Shaping a nanobody against a Tautonia sigma 54 modulation protein

The target is the sigma 54 modulation protein / S30EA ribosomal protein from Tautonia, or possibly one domain of it. Its site consists of the N-terminal strand and a neighbouring helix.

Target sequence: MQLEIRHDRTPLDAKARDHIERRLGFALDRFSRRIDRVTVFLSDQNGPRGGQDLRCRVVVNLPAAEPVVVDATEAGLAPAIDRAAHRARHAVGSLLGRRRSYRPPD

Starting binder, a 124-residue nanobody: QVQLQESGGGLVQAGGSLRLSCAASGRTFSNVIMGWFRQAPGKEREFVATVRFSNNFIVYADFVKGRFTLSRDNAKNMVYLQMNSLKPEDTAVYYCGANQRSDSLSNPSAFDYWGQGTQVTVSS

Predicted starting complex, target first:
Amino acid sequence: MQLEIRHDRTPLDAKARDHIERRLGFALDRFSRRIDRVTVFLSDQNGPRGGQDLRCRVVVNLPAAEPVVVDATEAGLAPAIDRAAHRARHAVGSLLGRRRSYRPPD
Amino acid sequence: QVQLQESGGGLVQAGGSLRLSCAASGRTFSNVIMGWFRQAPGKEREFVATVRFSNNFIVYADFVKGRFTLSRDNAKNMVYLQMNSLKPEDTAVYYCGANQRSDSLSNPSAFDYWGQGTQVTVSS
């Protein structure tokens, strides 16, 4: 499983990068053998609305299935990452559960 | 006590390729994090790509954008960086680093062991 973090106009210090790495690693570790790449996109959504300003998009590429794309927008970077990681875990789990067609015997 | 030795640097034209190698000797733990950082003159050392050996979790810096591939040889405690589509901006000293005491994959301050560095120069 490979992780890439892309950020446009959003500063990414070492603490924030460590947080993303830990949260995505933890959320997706049980699927890591079925995941090729995870790409995290961070963007500042400052516009006429205000308030919820930071977007985290997670794209999970799987060799045996369609990509999973999830988003979260929150007032802070950490909660946006946390919600996106949670959504990614559930979406990947659901996708892999639907595509399962064989179980090894015990 | 871990010793790291880089090789594979050199001079290359823009668009070219290089493959860096890092050999680790001494005692390493199964949970070691190893990989590559770079430092251009007058700049801070910056993260390029690392791997956690225990689960093969690989992370890349944003500027890599698929141009570099980190790999390892499980049998030889070797880590490689295949660098393709090189740009003049990639000119730097490339350092192999190892972190055995924390879970940080990309913070240079968390890395305890460093090689001597290998120069990569990309001409336009």
């Amino acid at each position: 499983m490979q992780l890439e973090i892309r950020h446009d106009r959003t500063p990414l210090d070492a603490k924030a990068r460590d947080h993303i790495e830990r949260r995505l690693g933890f959320a997706l570790d049980r699927f890591s053998r079925r995941i090729d790449r995870v790409t995290v996109f961070l963007s500042d959504q400052n516009g006429p609305r205000g308030g919820q300003d930071l977007r985290c998009r997670v794209v999970v590429n799987l060799p045996a299935a369609e990509p999973v794309v999830v988003d979260a927008t929150e007032a802070g970077l950490a909660p946006a990452i946390d919600r996106a990681a949670h959504r990614a875990r559930h979406a990947v789990g659901s996708l892999l559960g639907r595509r399962r067609s064989y179980r090894p015997p015990d | 006590q871990v010793q790291l030795q880089e090789s594979g640097g050199g001079l290359v034209q823009a668009g070219g390729s290089l493959r860096l190698s890092c050999a680790a000797s001494g005692r390493t733990f199964s949970n070691v994090i190893m990989g590559w950082f770079r430092q251009a003159p007058g700049k801070e050392r910056e993260f390029v790509a690392t791997v956690r050996f225990s689960n093969n979790f690989i992370v890349y810096a944003d500027f890599v954008k698929g141009r570099f591939t980190l790999s390892r040889d499980n049998a030889k405690n070797m880590v490689y960086l295949q660098m393709n589509s090189l740009k003049p901006e990639d000119t730097a000293v490339y350092y192999c680093g190892a972190n055995q005491r924390s879970d940080s994959l990309s913070n240079p301050s968390a890395f305890d062991y460093w090689g001597q560095g290998t120069q990569v120069t990309v001409s336009s």

All structures and outcomes here are computed, so however believable, they remain unmeasured predictions. Numbering runs sequentially along each chain and follows no antibody scheme. Each step mutates the template, meaning the best design so far, and residues are the binder's unless marked as the target's.

1. In CDR2, N56 grazes target M1, while in CDR3, S106 rests on target R17 and hydrogen-bonds to target E21. Would you expect N to H at position 56 with S to T at position 106 to help engagement? No, it should hinder engagement greatly. No reliable pose emerges, and neither mutation can be blamed individually.

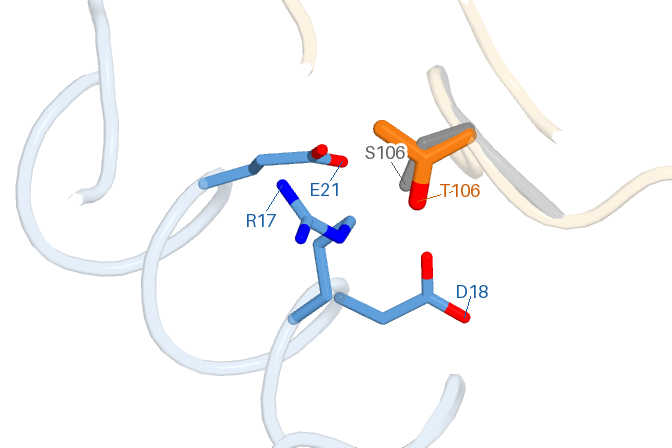
S to T at position 106, overlaid on the template's pose, with the old side chain gray, the new orange, and target R17, D18 and E21 blue. In every panel, a dashed line is a polar contact in that particular model; the description keeps to bonds found in a majority of the models.

2. Does S to F at position 106 alone, replacing that partner of target R17 and E21, raise, lower or preserve binding? It sharply lowers predicted binding, leaving no convincing complex. Phenylalanine lacks the bonding hydroxyl and may be too bulky.

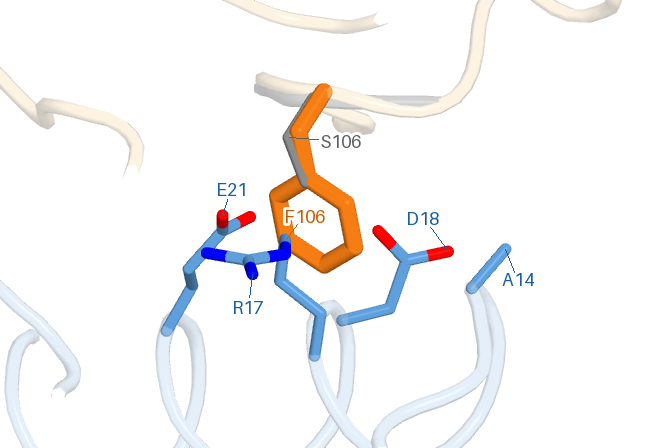
S to F at position 106, overlaid near target R17, D18 and E21.

3. F57 in CDR2 lies against target M1, L3 and G25, and D103 in CDR3 brushes target R22. With F to D at position 57 and D to H at position 103, does the variant bind more tightly than the template? No, modelled binding is far weaker, with no dependable placement. Putting a charge against a nonpolar patch is one plausible cause, though either mutation could contribute.

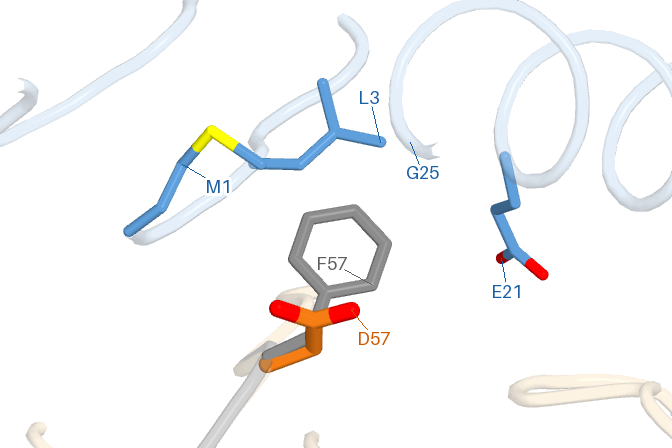
F to D at position 57, overlaid near target M1, L3, E21 and G25.

4. S104 in CDR3 hydrogen-bonds to target D18. True or false: S to H at position 104 would outperform the template? True, it is predicted to, and it becomes the template. H104 keeps the bond and also leans against target D18 and R22, so its ring probably covers more of the helix. Elsewhere, N56 gains a backbone hydrogen bond with target M1 and D62 bonds to target H7, while N107 leaves target A14.

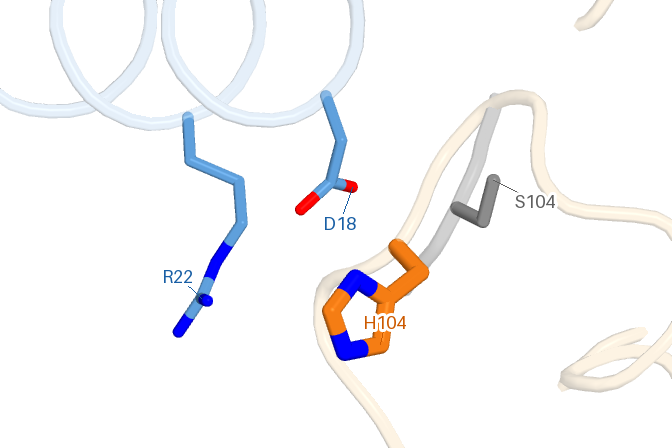
S to H at position 104, with target D18 and R22.

5. L105 sits against target E21, to which S106 hydrogen-bonds. Would L to G at position 105 with S to P at position 106 leave the nanobody binding any differently? Yes, much more weakly, by prediction. No credible pose remains. The pair removes a packing side chain and a hydroxyl, and may also distort CDR3.

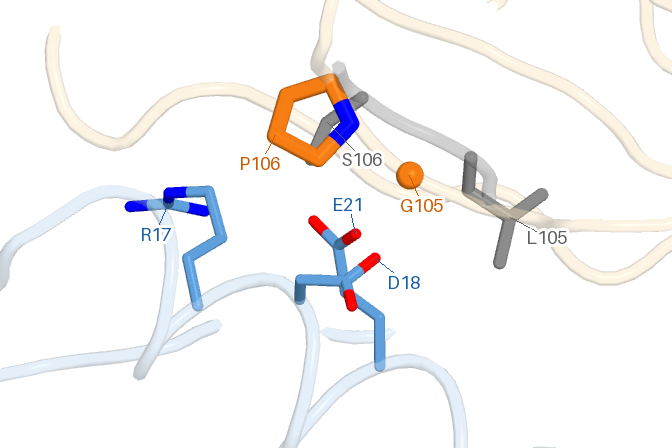
L to G at position 105 and S to P at position 106, overlaid near target R17, D18 and E21.

6. Is there any binding penalty from L to Q at position 105, where leucine meets target E21? Yes, a penalty is predicted. Q105 only skims target D18 and E21, although D103 now settles against target R22. Glutamine probably covers the glutamate's carbon chain less well than leucine.

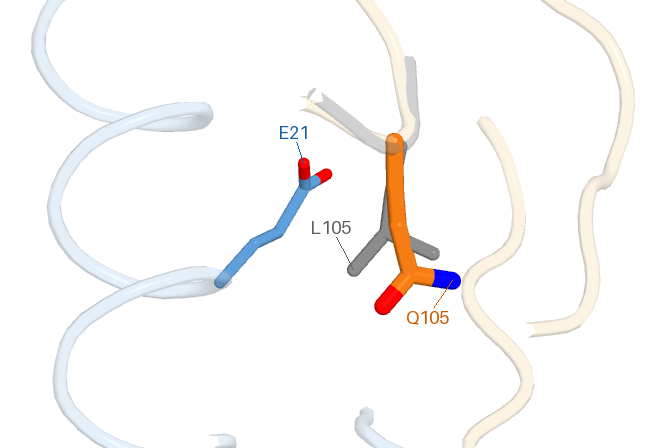
L to Q at position 105, with target E21.

7. V59 in CDR2 touches target L3 and E21, and S106 bonds to that same glutamate. Would you expect V to H at position 59 with S to Y at position 106 to help? No, it should severely hinder engagement. The binder finds no trustworthy position, perhaps because rings crowd spaces suited to small side chains.

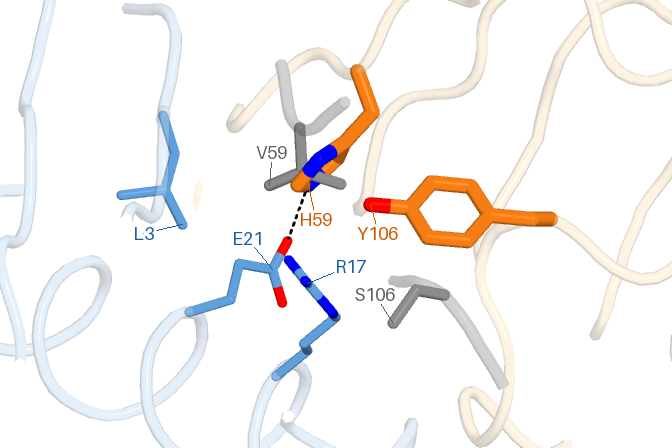
V to H at position 59 and S to Y at position 106, with target L3, R17 and E21.

8. F57 spans the target's strand and helix, touching its M1, L3 and G25. Does F to Y at position 57 raise, lower or preserve binding? It raises predicted binding, and Y57 joins H104 in the template. Tyrosine keeps those contacts, reaches target E21, and hydrogen-bonds to the backbone of target E21 and G25. The added hydroxyl likely fastens the ring to the helix without sacrificing nonpolar packing.

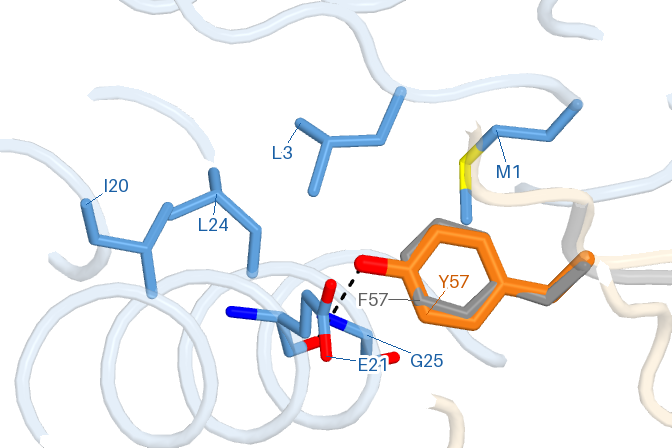
F to Y at position 57, with target M1, L3, E21 and G25.

9. N56 shares a backbone bond with target M1, and Y57 has the contacts just described. Does a variant with N to E at position 56 and Y to W at position 57 bind more tightly? No, computed binding is much weaker. E56 hardly reaches target M1, while W57 contacts target M1, L3, L24 and G25 without bonding to the helix. Lost hydrogen bonds at either position could explain the drop.

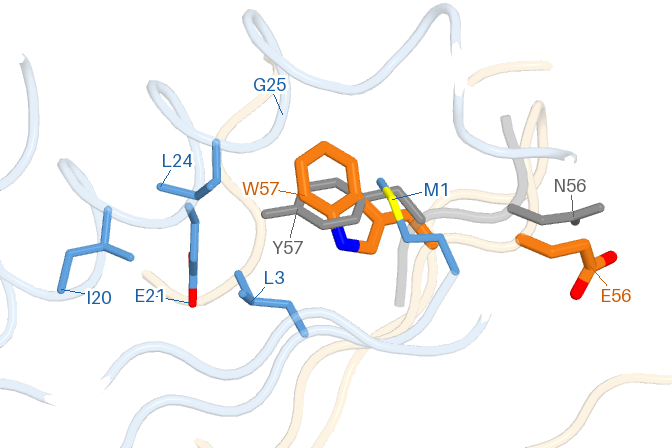
N to E at position 56 and Y to W at position 57, with target M1, L3, L24 and G25.

10. S106 still hydrogen-bonds to target E21. True or false: S to A at position 106 would outperform the template? False, it is expected to fall far short, and it yields no reliable pose. Alanine removes the hydroxyl without adding bulk, which suggests that the hydrogen bond itself matters.

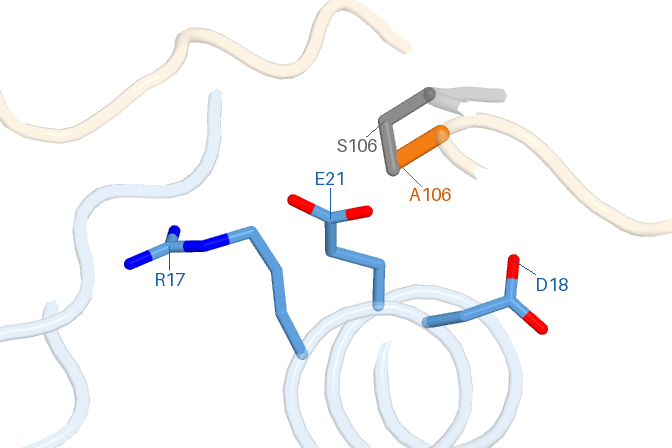
S to A at position 106, with target R17, D18 and E21.

11. Y57 links the target's strand and helix, and H104 engages target D18 and R22. Would Y to D at position 57 with H to W at position 104 change binding? Yes, it is predicted to become far weaker, with no convincing complex. Aspartate may be repelled by target E21, or tryptophan may fit poorly, but the effects cannot be separated.

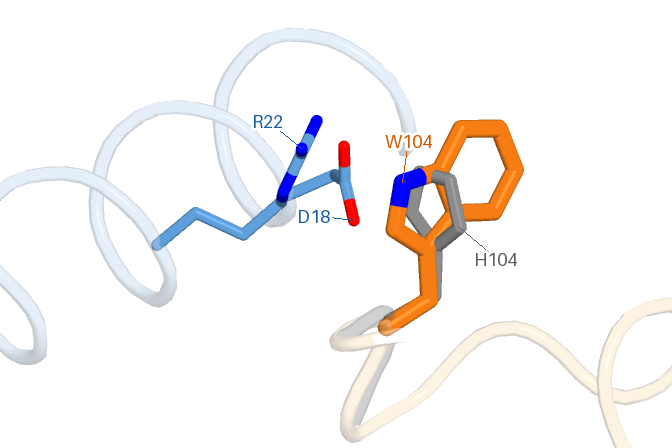
H to W at position 104, overlaid near target D18 and R22.

12. Is there any penalty from Y to N at position 57, replacing the ring against target M1, L3, E21 and G25? Yes, a large predicted one. N57 touches and hydrogen-bonds to target E21 only, and the binder shifts. R52 gains a salt bridge to target E21, D62 meets target H7, and the L105 backbone bonds to target D18. However, N55, D62 and H104 lose target D29, R17 and R22, respectively. A polar group apparently cannot replace the ring's packing.

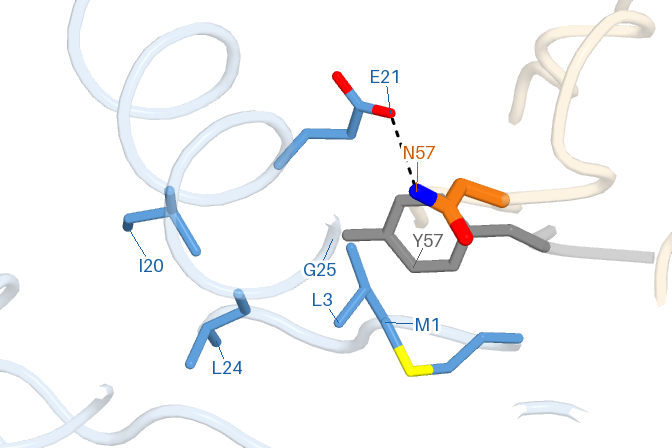
Y to N at position 57, with target M1, L3, E21 and G25.

13. I58 pairs its backbone with target M1 and L3 and touches target Q2, while L105 now only brushes target E21. Would you expect I to L at position 58 with L to Y at position 105 to help? Yes, it should help, and both mutations enter the template. L58 keeps the same contacts and Y105 lies against target E21, although Y57 stops packing against that glutamate. Better coverage by Y105 is a plausible reason, but neither mutation is tested alone.

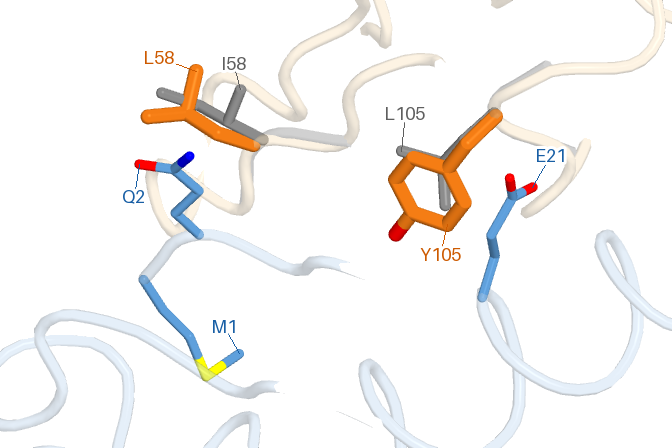
I to L at position 58 and L to Y at position 105, with target M1, Q2 and E21.

14. Y57 covers target M1, L3 and G25 and bonds to the helix backbone. Does Y to M at position 57 raise, lower or preserve binding? It lowers modelled binding. M57 contacts target M1, L3, E21 and G25 but makes no hydrogen bonds. Retained packing may explain why the loss is milder than with asparagine.

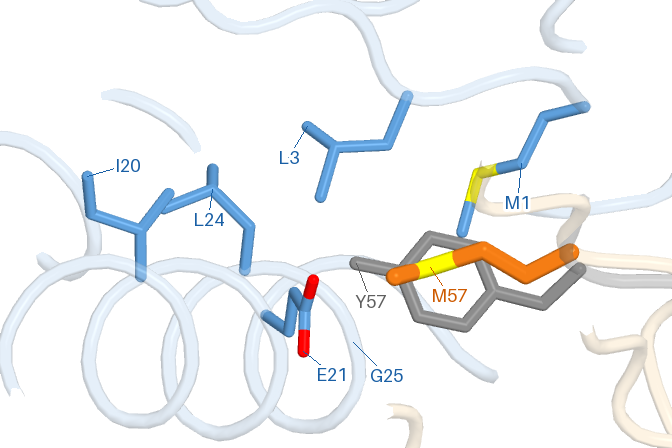
Y to M at position 57, with target M1, L3, E21 and G25.

15. L58 pairs with the target's strand and touches its Q2, while Y105 covers target E21. Do L to V at position 58 and Y to W at position 105 give tighter binding? No, predicted binding is far weaker. V58 keeps the backbone bonds but loses target Q2. W105 contacts target E21 and R22, and the D103 backbone bonds to that arginine. These contacts do not readily explain so large a loss.

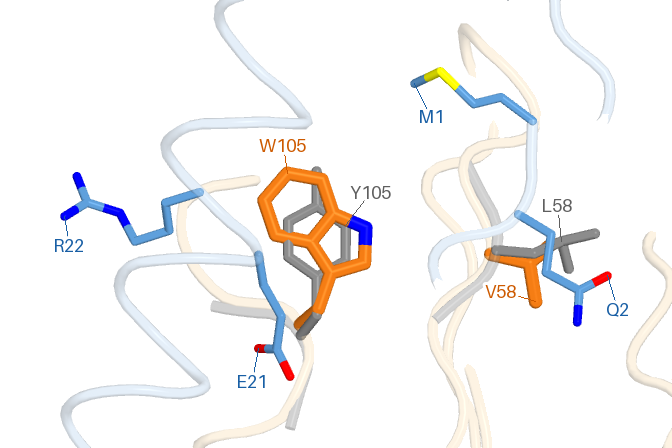
L to V at position 58 and Y to W at position 105, with target M1, Q2, E21 and R22.

16. Y57 and V59 both engage target L3 and E21, with Y57 also reaching target M1 and G25. True or false: Y to V at position 57 with V to N at position 59 would outperform the template? False, it is predicted to underperform badly. No dependable pose appears, possibly because the pair strips nonpolar cover from target L3.

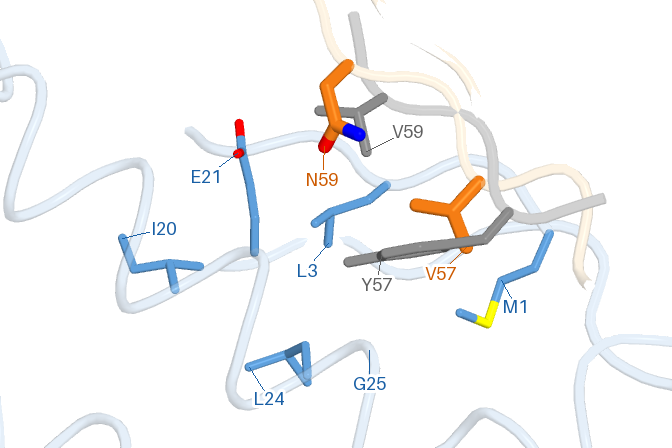
Y to V at position 57 and V to N at position 59, with target M1, L3, E21 and G25.

17. N55 in CDR2 hydrogen-bonds to target D29, and Y105 rests on target E21. Would N to D at position 55 with Y to H at position 105 change binding? Yes, computed binding weakens greatly, and no credible complex forms. D55 may repel target D29, and the smaller histidine may pack less well.

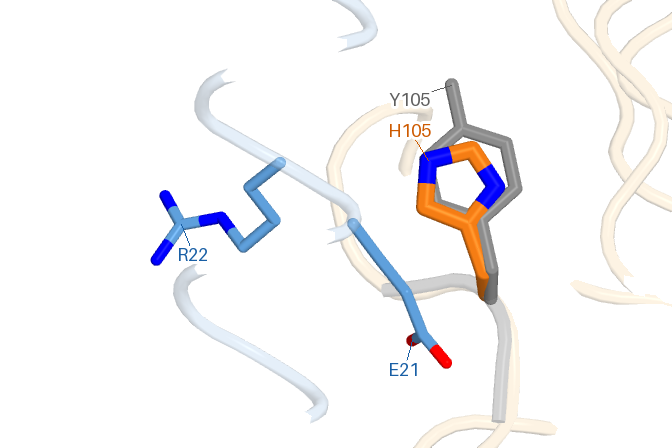
Y to H at position 105, overlaid near target E21 and R22.

The best design comes from step 13, carries Y57, L58, H104 and Y105, and is predicted to bind far better than the start, with a confidently modelled interface.

Final sequence: QVQLQESGGGLVQAGGSLRLSCAASGRTFSNVIMGWFRQAPGKEREFVATVRFSNNYLVYADFVKGRFTLSRDNAKNMVYLQMNSLKPEDTAVYYCGANQRSDHYSNPSAFDYWGQGTQVTVSS

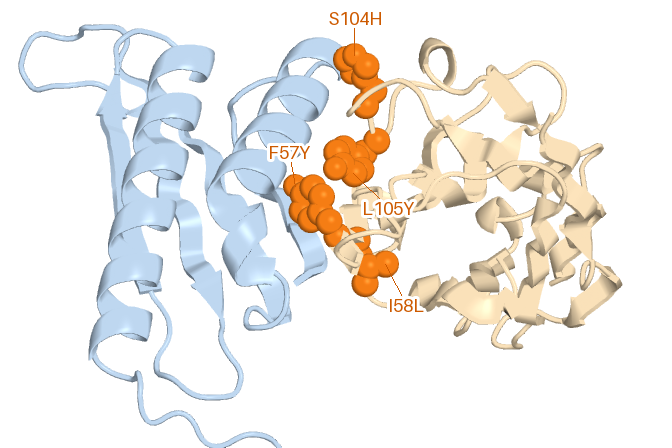
The whole final complex, with the target pale blue, the binder pale orange, and side chains differing from the start as orange spheres.

The predictions favor a binder that pairs with the target's strand through backbone positions 56 and 58 while gripping the helix with side chains. Position 57 does best with tyrosine, which combines nonpolar packing with hydrogen bonds. Position 104 prefers histidine to serine against target D18 and R22, and position 106 appears to need serine's small hydroxyl-bearing side chain for target E21. L58 and Y105 are favored as a pair. V59 and Y60 add packing, N55 bonds to target D29, and D62 forms a salt bridge with target R17.

The predictions disfavor replacing S106, giving up the ring or hydroxyl at 57, and placing glutamine at 105. On the less certain evidence of paired mutations, they also discourage acidic residues at 55 to 57, polar residues at 59, and tryptophan at 57, 104 or 105.